Design review of a nanobody against a carboxymuconolactone decarboxylase-like protein

The site posed a problem of mixed chemistry: a largely helical surface where charged glutamate, aspartate and lysine side chains lay among small and hydrophobic residues. A binder had to cover the nonpolar patches without leaving those charges short of water or a polar partner. The target was a carboxymuconolactone decarboxylase-like domain-containing protein from Pseudomonadota, and the binder was a 122-residue nanobody. All structures and binding effects described here were computed, and none was measured.

Target sequence: MEDLDHYEAIPEFNRLRNEVLWGDVWKQTELSLRDRSLVTCAILGALGKTSELEYHMGLGIENGLTPDELRGLVVQLAIYSGWPNGVAAAKAGLAIFKADSQKSE

Starting nanobody: AVQLQASGGGFVQPGGSLRLSCAASGFTFRFYSMGWFRQAPGKEREFVSAILAFTGITYYADSVKGRFTISRDNSKNTVYLQMNSLRAEDTATYYCAAALGRKILLGRPDYWGQGTQVTVSS

Co-folded model of the target and the binder:
């Protein structure tokens, strides 16, 4: 679970996070949870928001993205948003990529 | 090196309660879904409960629903299993496990712990 100290310090920001972000937008069905996660990761990667990208790559796996799809996202970001954004995205996903590479089955 | 250290097992009478803990190290805990499995002598290891890392959604085997509660504390890198209304059939070695994503639900975790013994007997 995400560290929420900065949300709890700003009660209205925390209320909007719970009620609007997670309670409304993320429950809307025009995009599947998987697709919504992929779009969110792409936006965060392109904007260089590495800490948020790390969180959303992890959530993306729970929502149905695969490690290979996230590898593809890193490559896409490097080409379309700049090589340094691709490097930052690779680092943000590194725990996922290393765990995936260590599987014997 | 990855370590999952389960503790809190013991002997308890039917109807009693135990709380299991599993302390994790060697990986980024907040990224991993956590689960509990159990194995009685002569039986295959079976799923007990899991909690997903990011959504926090919990899952329970039918045999333990309403009696067991899984929780996690990311600040302590620890997952818990509160076991209430224990029955003789709950006697087993309990193992914690960790996996990325939903693989924990498929019984194919990335890492296994050593286990802690729970014995429910008169």

Residues are numbered sequentially along each chain, not by an antibody scheme. In the starting model, Arg30 of the binder's CDR1 loop formed a salt bridge with target Glu54, while Phe31 lay against target Glu54 and Ile96. In CDR2, Ala53, Phe54 and Thr55 hydrogen-bonded to target Glu62, and the Phe54 ring rested on the same helix. CDR3 placed Asp110 against target Lys103, with the binder's own Lys103 bringing a like charge nearby. Each candidate was a single edit to the current lead, initially this starting design.

With A53V in CDR2, the binder was predicted to hold the target more loosely. Ala53 had used its backbone to hydrogen-bond with target Met1 and Glu62, and the valine candidate could not be placed reliably on the target. A branched side chain may have disturbed the close approach that backbone bonds require.

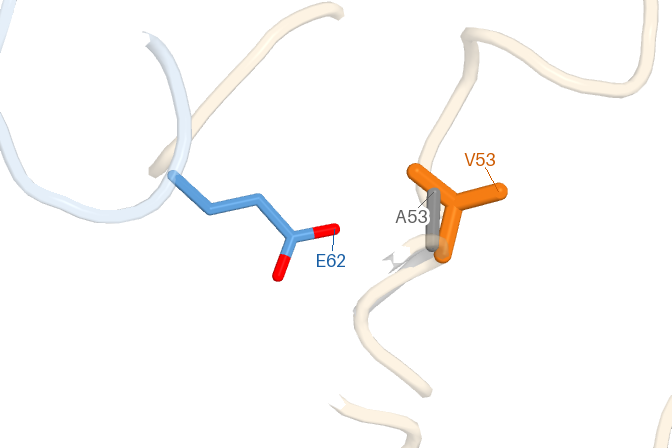
The A53V edit near target Glu62, with the old side chain in gray, the new one in orange and the target residue in blue. Here and below, any dashes link polar atoms that lie close in one sampled model; a bond that most other predictions lack is treated as absent in the text.

Carrying G56F in CDR2, the binder was expected to engage the target as before. Gly56 had only grazed target Met1, and phenylalanine found no lasting partner. The added ring apparently had nothing to cover, and the edit was not kept.

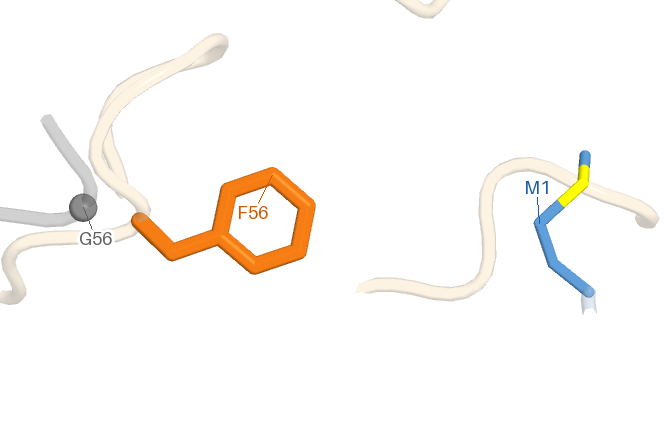
The G56F edit, shown with target Met1.

Incorporating T55G in CDR2 reduced the predicted affinity. Thr55 had hydrogen-bonded to target Glu62 through both backbone and side chain, whereas the glycine candidate had no dependable bound arrangement. Glycine removed a hydroxyl suited to the carboxylate and probably loosened the loop, either of which could have contributed.

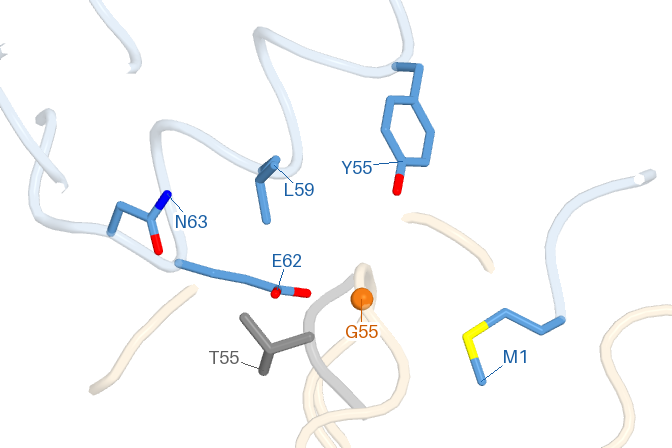
The T55G edit among target Met1, Tyr55, Leu59, Glu62 and Asn63.

The computed verdict on F54S in CDR2 was a probable large loss of affinity. The binder's Phe54 had spread across target Tyr55, Gly58, Leu59 and Glu62, and with serine the binding geometry became uncertain. A glycine in a helix leaves a shallow hollow that a ring can fill, and serine was presumably too small and polar to fill the one at Gly58.

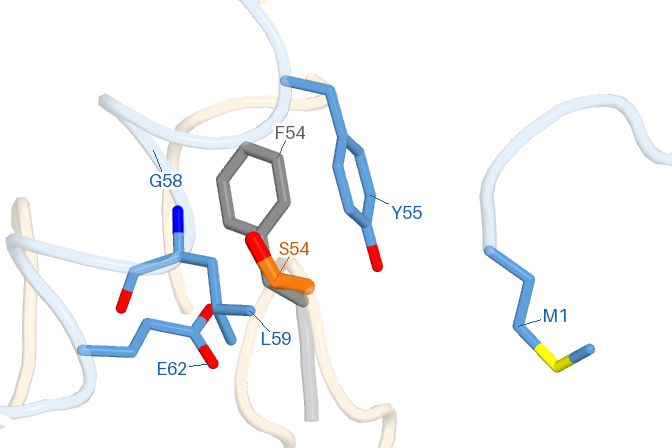
The F54S edit, with target Tyr55, Gly58, Leu59 and Glu62.

As a result of L100W in CDR3, modelled affinity decreased. Leu100 had lightly brushed target Ile61, Ile96 and Ala99, and no trustworthy complex emerged with tryptophan. Light contact with hydrophobic neighbors need not mean spare room, and the rigid indole may have been too large for the space.

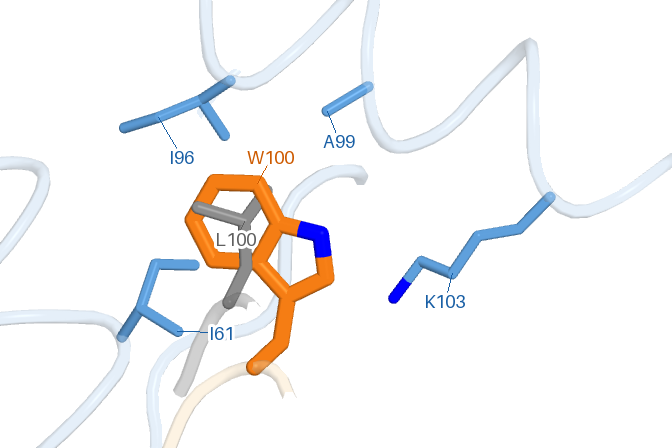
The L100W edit beside target Ile61, Ile96, Ala99 and Lys103.

With F54H in CDR2, the predicted grip on the target was looser. Where phenylalanine had covered the helix around target Gly58, the histidine candidate gave no secure placement. The loss was smaller than with serine, suggesting that a flat ring had some value, although a smaller, more polar one was a poor substitute.

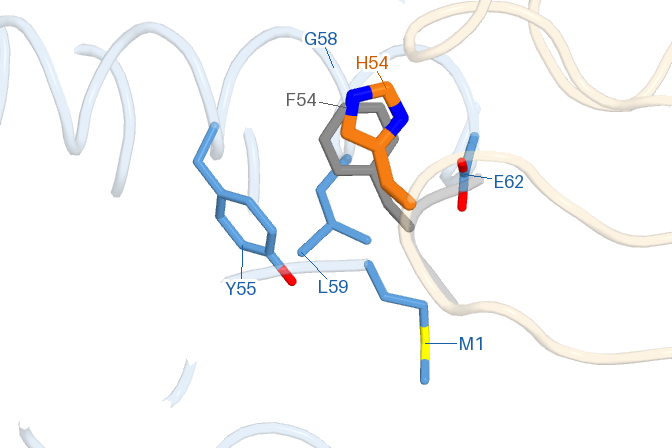
The F54H edit alongside target Tyr55, Gly58, Leu59 and Glu62.

Once it carried F54Y in CDR2, the binder was expected to bind less readily. Tyrosine preserved the ring that had lain against target Tyr55, Gly58, Leu59 and Glu62, yet its own contacts could not be established. The added hydroxyl may have lacked room or a polar partner. Phenylalanine stayed in the current lead.

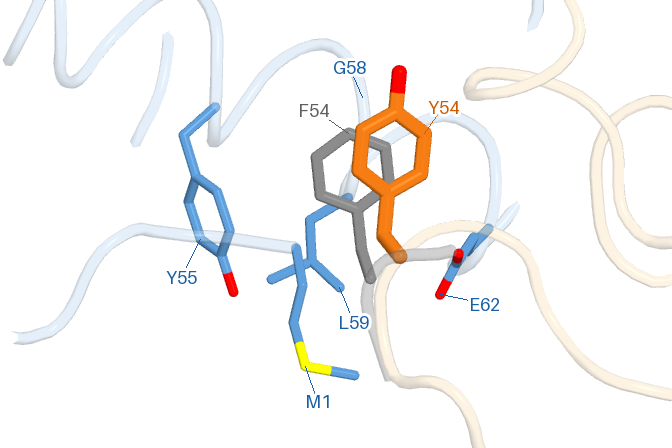
The F54Y edit, shown with target Tyr55, Gly58, Leu59 and Glu62.

Incorporating Y111F in CDR3 left predicted affinity essentially unaltered. Tyr111 had made only glancing contact with target Gln102, and phenylalanine made none consistently. The hydroxyl seemed to contribute little in this background, but removing it brought no benefit, so tyrosine remained.

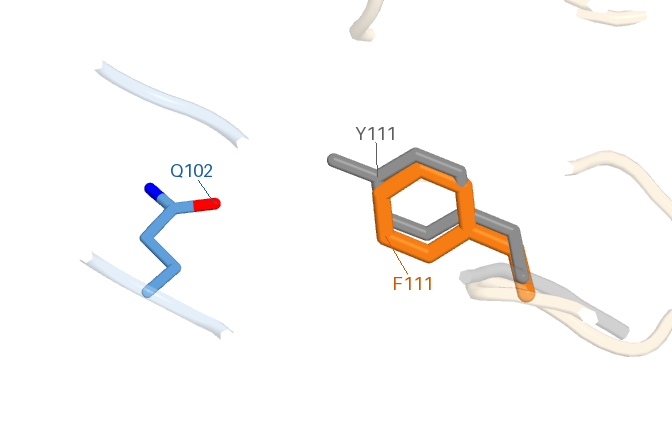
The Y111F edit and target Gln102.

For Y32M in CDR1, the calculations pointed to a probable gain in affinity. Tyr32 had scarcely reached target Ala99, whereas methionine settled against it. Other binder residues also gained packing: Thr28 on target Ala95, Leu100 on target Asp100 and Tyr111 on target Gln102. A flexible, nonpolar side chain plausibly fitted the small alanine better and let CDR1 and CDR3 sit closer to that helix. This candidate became the current lead.

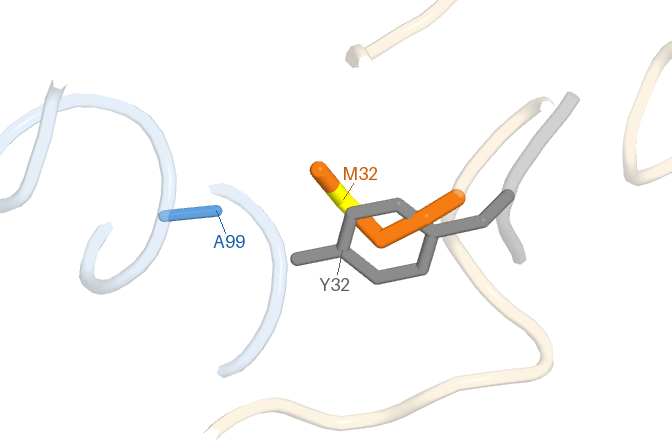
The Y32M edit next to target Ala99.

After R108E in CDR3, computed affinity held. Neither arginine nor glutamate kept up any contact with the target, which probably explains why even a charge reversal mattered so little. The edit was not carried forward.

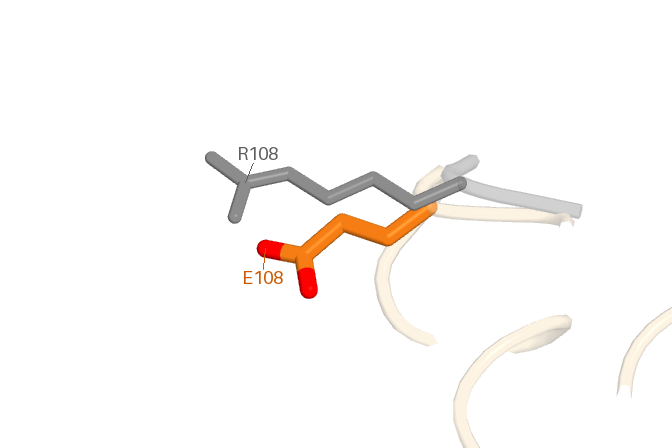
The R108E edit, with no target residue close enough to be drawn.

With D110Y in CDR3, the binder was predicted to hold the target more tightly. In the current lead, Asp110 had hydrogen-bonded through its backbone to target Ser104. Tyrosine instead lay against target Ala99, and the binder's Leu52 gained contact with target Glu62. An aromatic ring likely suited the nonpolar surface around Ala99 better than a carboxylate, which is costly to take out of water. The edit joined Y32M in the current lead.

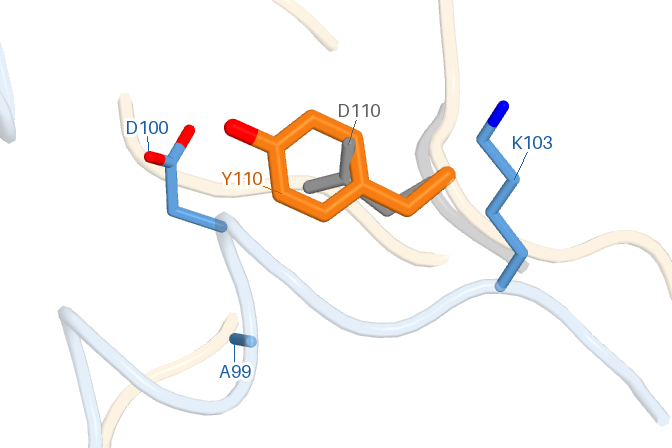
The D110Y edit near target Ala99, Asp100 and Lys103.

Bearing T28I in CDR1, the binder was expected to engage the target less readily. Threonine and isoleucine both rested on target Ala95, so the contacts did not explain the loss. Greater hydrophobicity was not automatically rewarded beside an alanine, and Thr28 was retained.

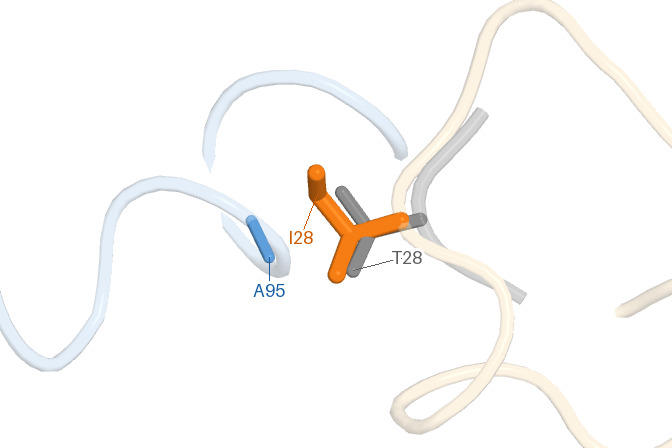
The T28I edit beside target Ala95.

Incorporating R30Y in CDR1 sharply reduced predicted affinity. The salt bridge from Arg30 to target Glu54 gave way to a tyrosine hydrogen bond, and the binder's Met32 lost its contact with target Ala99. A neutral donor apparently could not replace the long, positively charged side chain, and the disturbance seemed to spread along the loop.

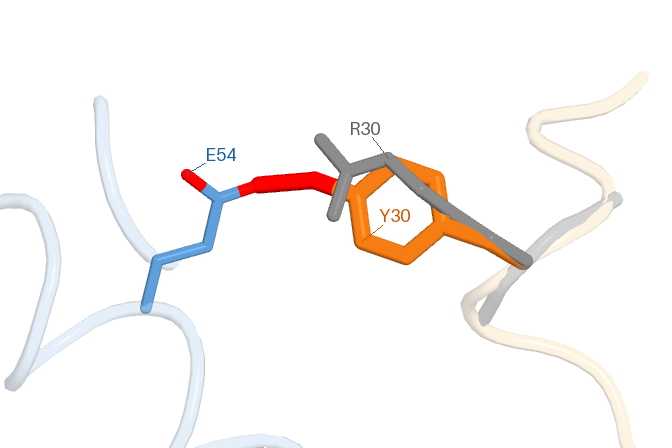
The R30Y edit with target Glu54.

The computed reading of Y110F in CDR3 was that it probably made no real difference. Phenylalanine kept tyrosine's contact with target Ala99, and added packing against target Lys103 and backbone hydrogen bonding to target Ser104. The similar outcome suggested that the ring, more than the hydroxyl, accounted for the earlier gain at this position. Tyr110 stayed.

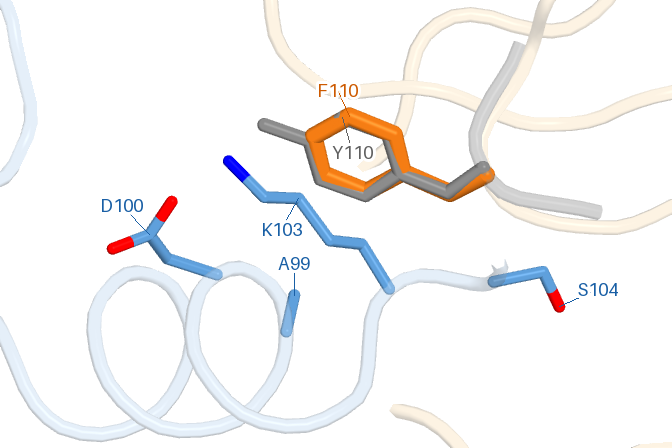
The Y110F edit among target Ala99, Asp100, Lys103 and Ser104.

As a result of A53F in CDR2, modelled affinity fell steeply. The backbone hydrogen bond to target Glu62 survived, but in CDR1 Arg30 lost its salt bridge to target Glu54 and Phe31 came away from target Ile96. The bulky ring may have shifted the whole binder on the site. Together with the valine result, this argued for a small residue here.

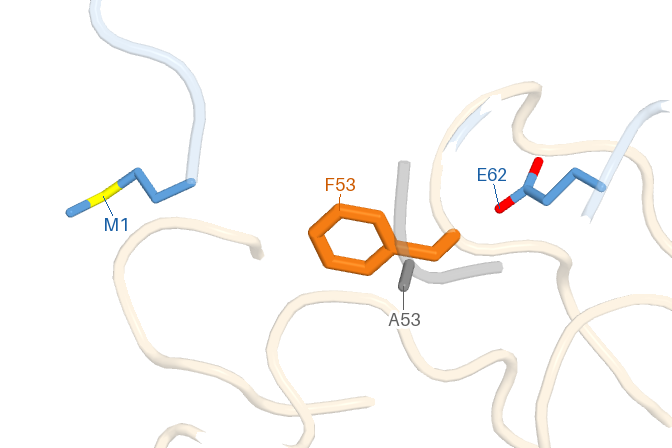
The A53F edit, shown with target Met1 and Glu62.

With G56E in CDR2, the binder was predicted to bind much like the current lead. Glycine's faint contact with target Met1 was replaced by a glutamate with no stable partner. As with phenylalanine at this position, the side chain seemed to lie outside the working interface, and glycine was kept.

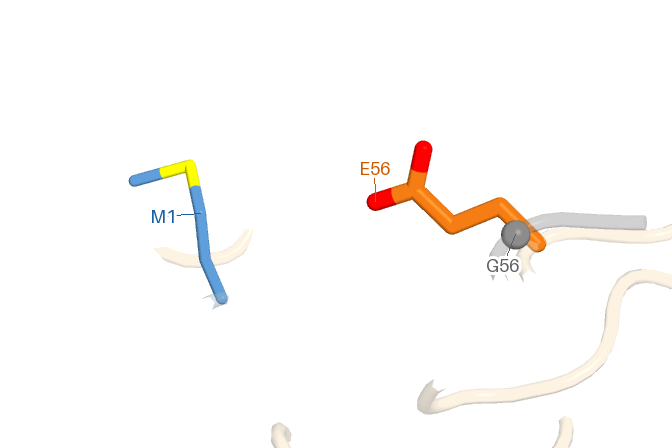
The G56E edit and target Met1.

Carrying T55S in CDR2, the binder was expected to bind the target more readily. Serine hydrogen-bonded to target Glu62 through backbone and side chain just as threonine had, so the contacts alone did not account for the gain. Dropping the methyl group may have eased the fit while preserving the hydroxyl that glycine had lacked. The edit was added to the current lead.

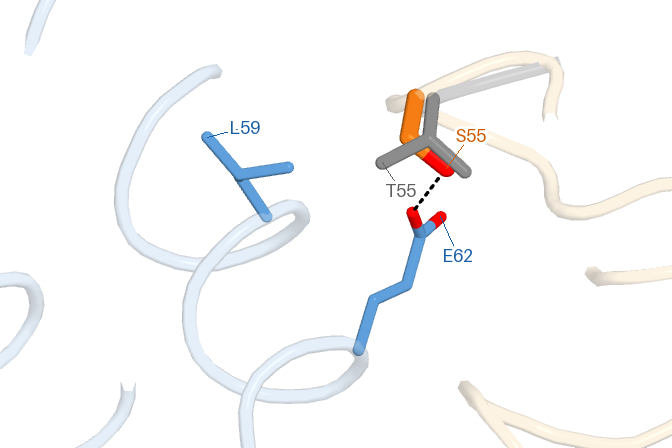
The T55S edit next to target Leu59 and Glu62.

Incorporating G101E in CDR3 greatly reduced predicted affinity. Gly101 had sat just within reach of target Ile61 and Glu62, and the glutamate candidate yielded no convincing bound structure. Crowding, repulsion from Glu62 or the loss of a backbone shape favored by glycine could each have been responsible. The edit was dropped.

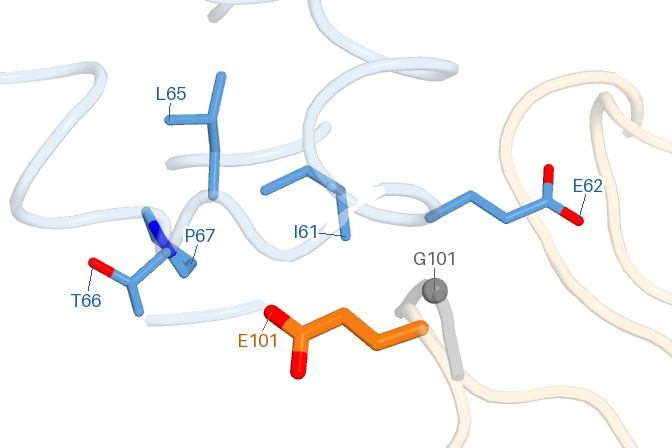
The G101E edit near target Ile61, Glu62, Leu65, Thr66 and Pro67.

The best design overall combined Y32M, T55S and D110Y. It was predicted to bind far better than the starting design, although its modelled interface carried only moderate confidence.

Final nanobody: AVQLQASGGGFVQPGGSLRLSCAASGFTFRFMSMGWFRQAPGKEREFVSAILAFSGITYYADSVKGRFTISRDNSKNTVYLQMNSLRAEDTATYYCAAALGRKILLGRPYYWGQGTQVTVSS

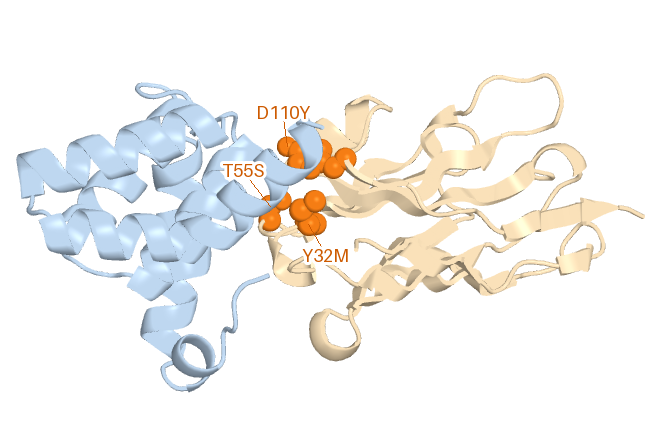
The whole final complex, with the target in pale blue, the binder in pale orange and the side chains that differ from the start as orange spheres.

The predictions favored a binder whose CDR2 fitted closely around target Gly58 and Glu62. That meant a small alanine at binder position 53, phenylalanine at 54 and a compact hydroxyl side chain at 55, where serine did best, with the loop backbone hydrogen-bonding to Glu62. In CDR1 they favored arginine at 30, paired with target Glu54. The binder's Phe31 covered target Glu54, Ala95 and Ile96 in the final model, though it was never varied.

Around target Ala99, the predictions favored nonpolar cover from methionine at binder position 32 and an aromatic ring at 110, either tyrosine or phenylalanine, with Leu100 alongside. The edits tried at binder positions 56, 108 and 111 made little difference. The choices to avoid, on this computed evidence, were added bulk at 53, tryptophan at 100, glutamate at 101, isoleucine at 28, a more polar residue at 54, glycine at 55, and trading the salt bridge at 30 for a neutral hydrogen bond.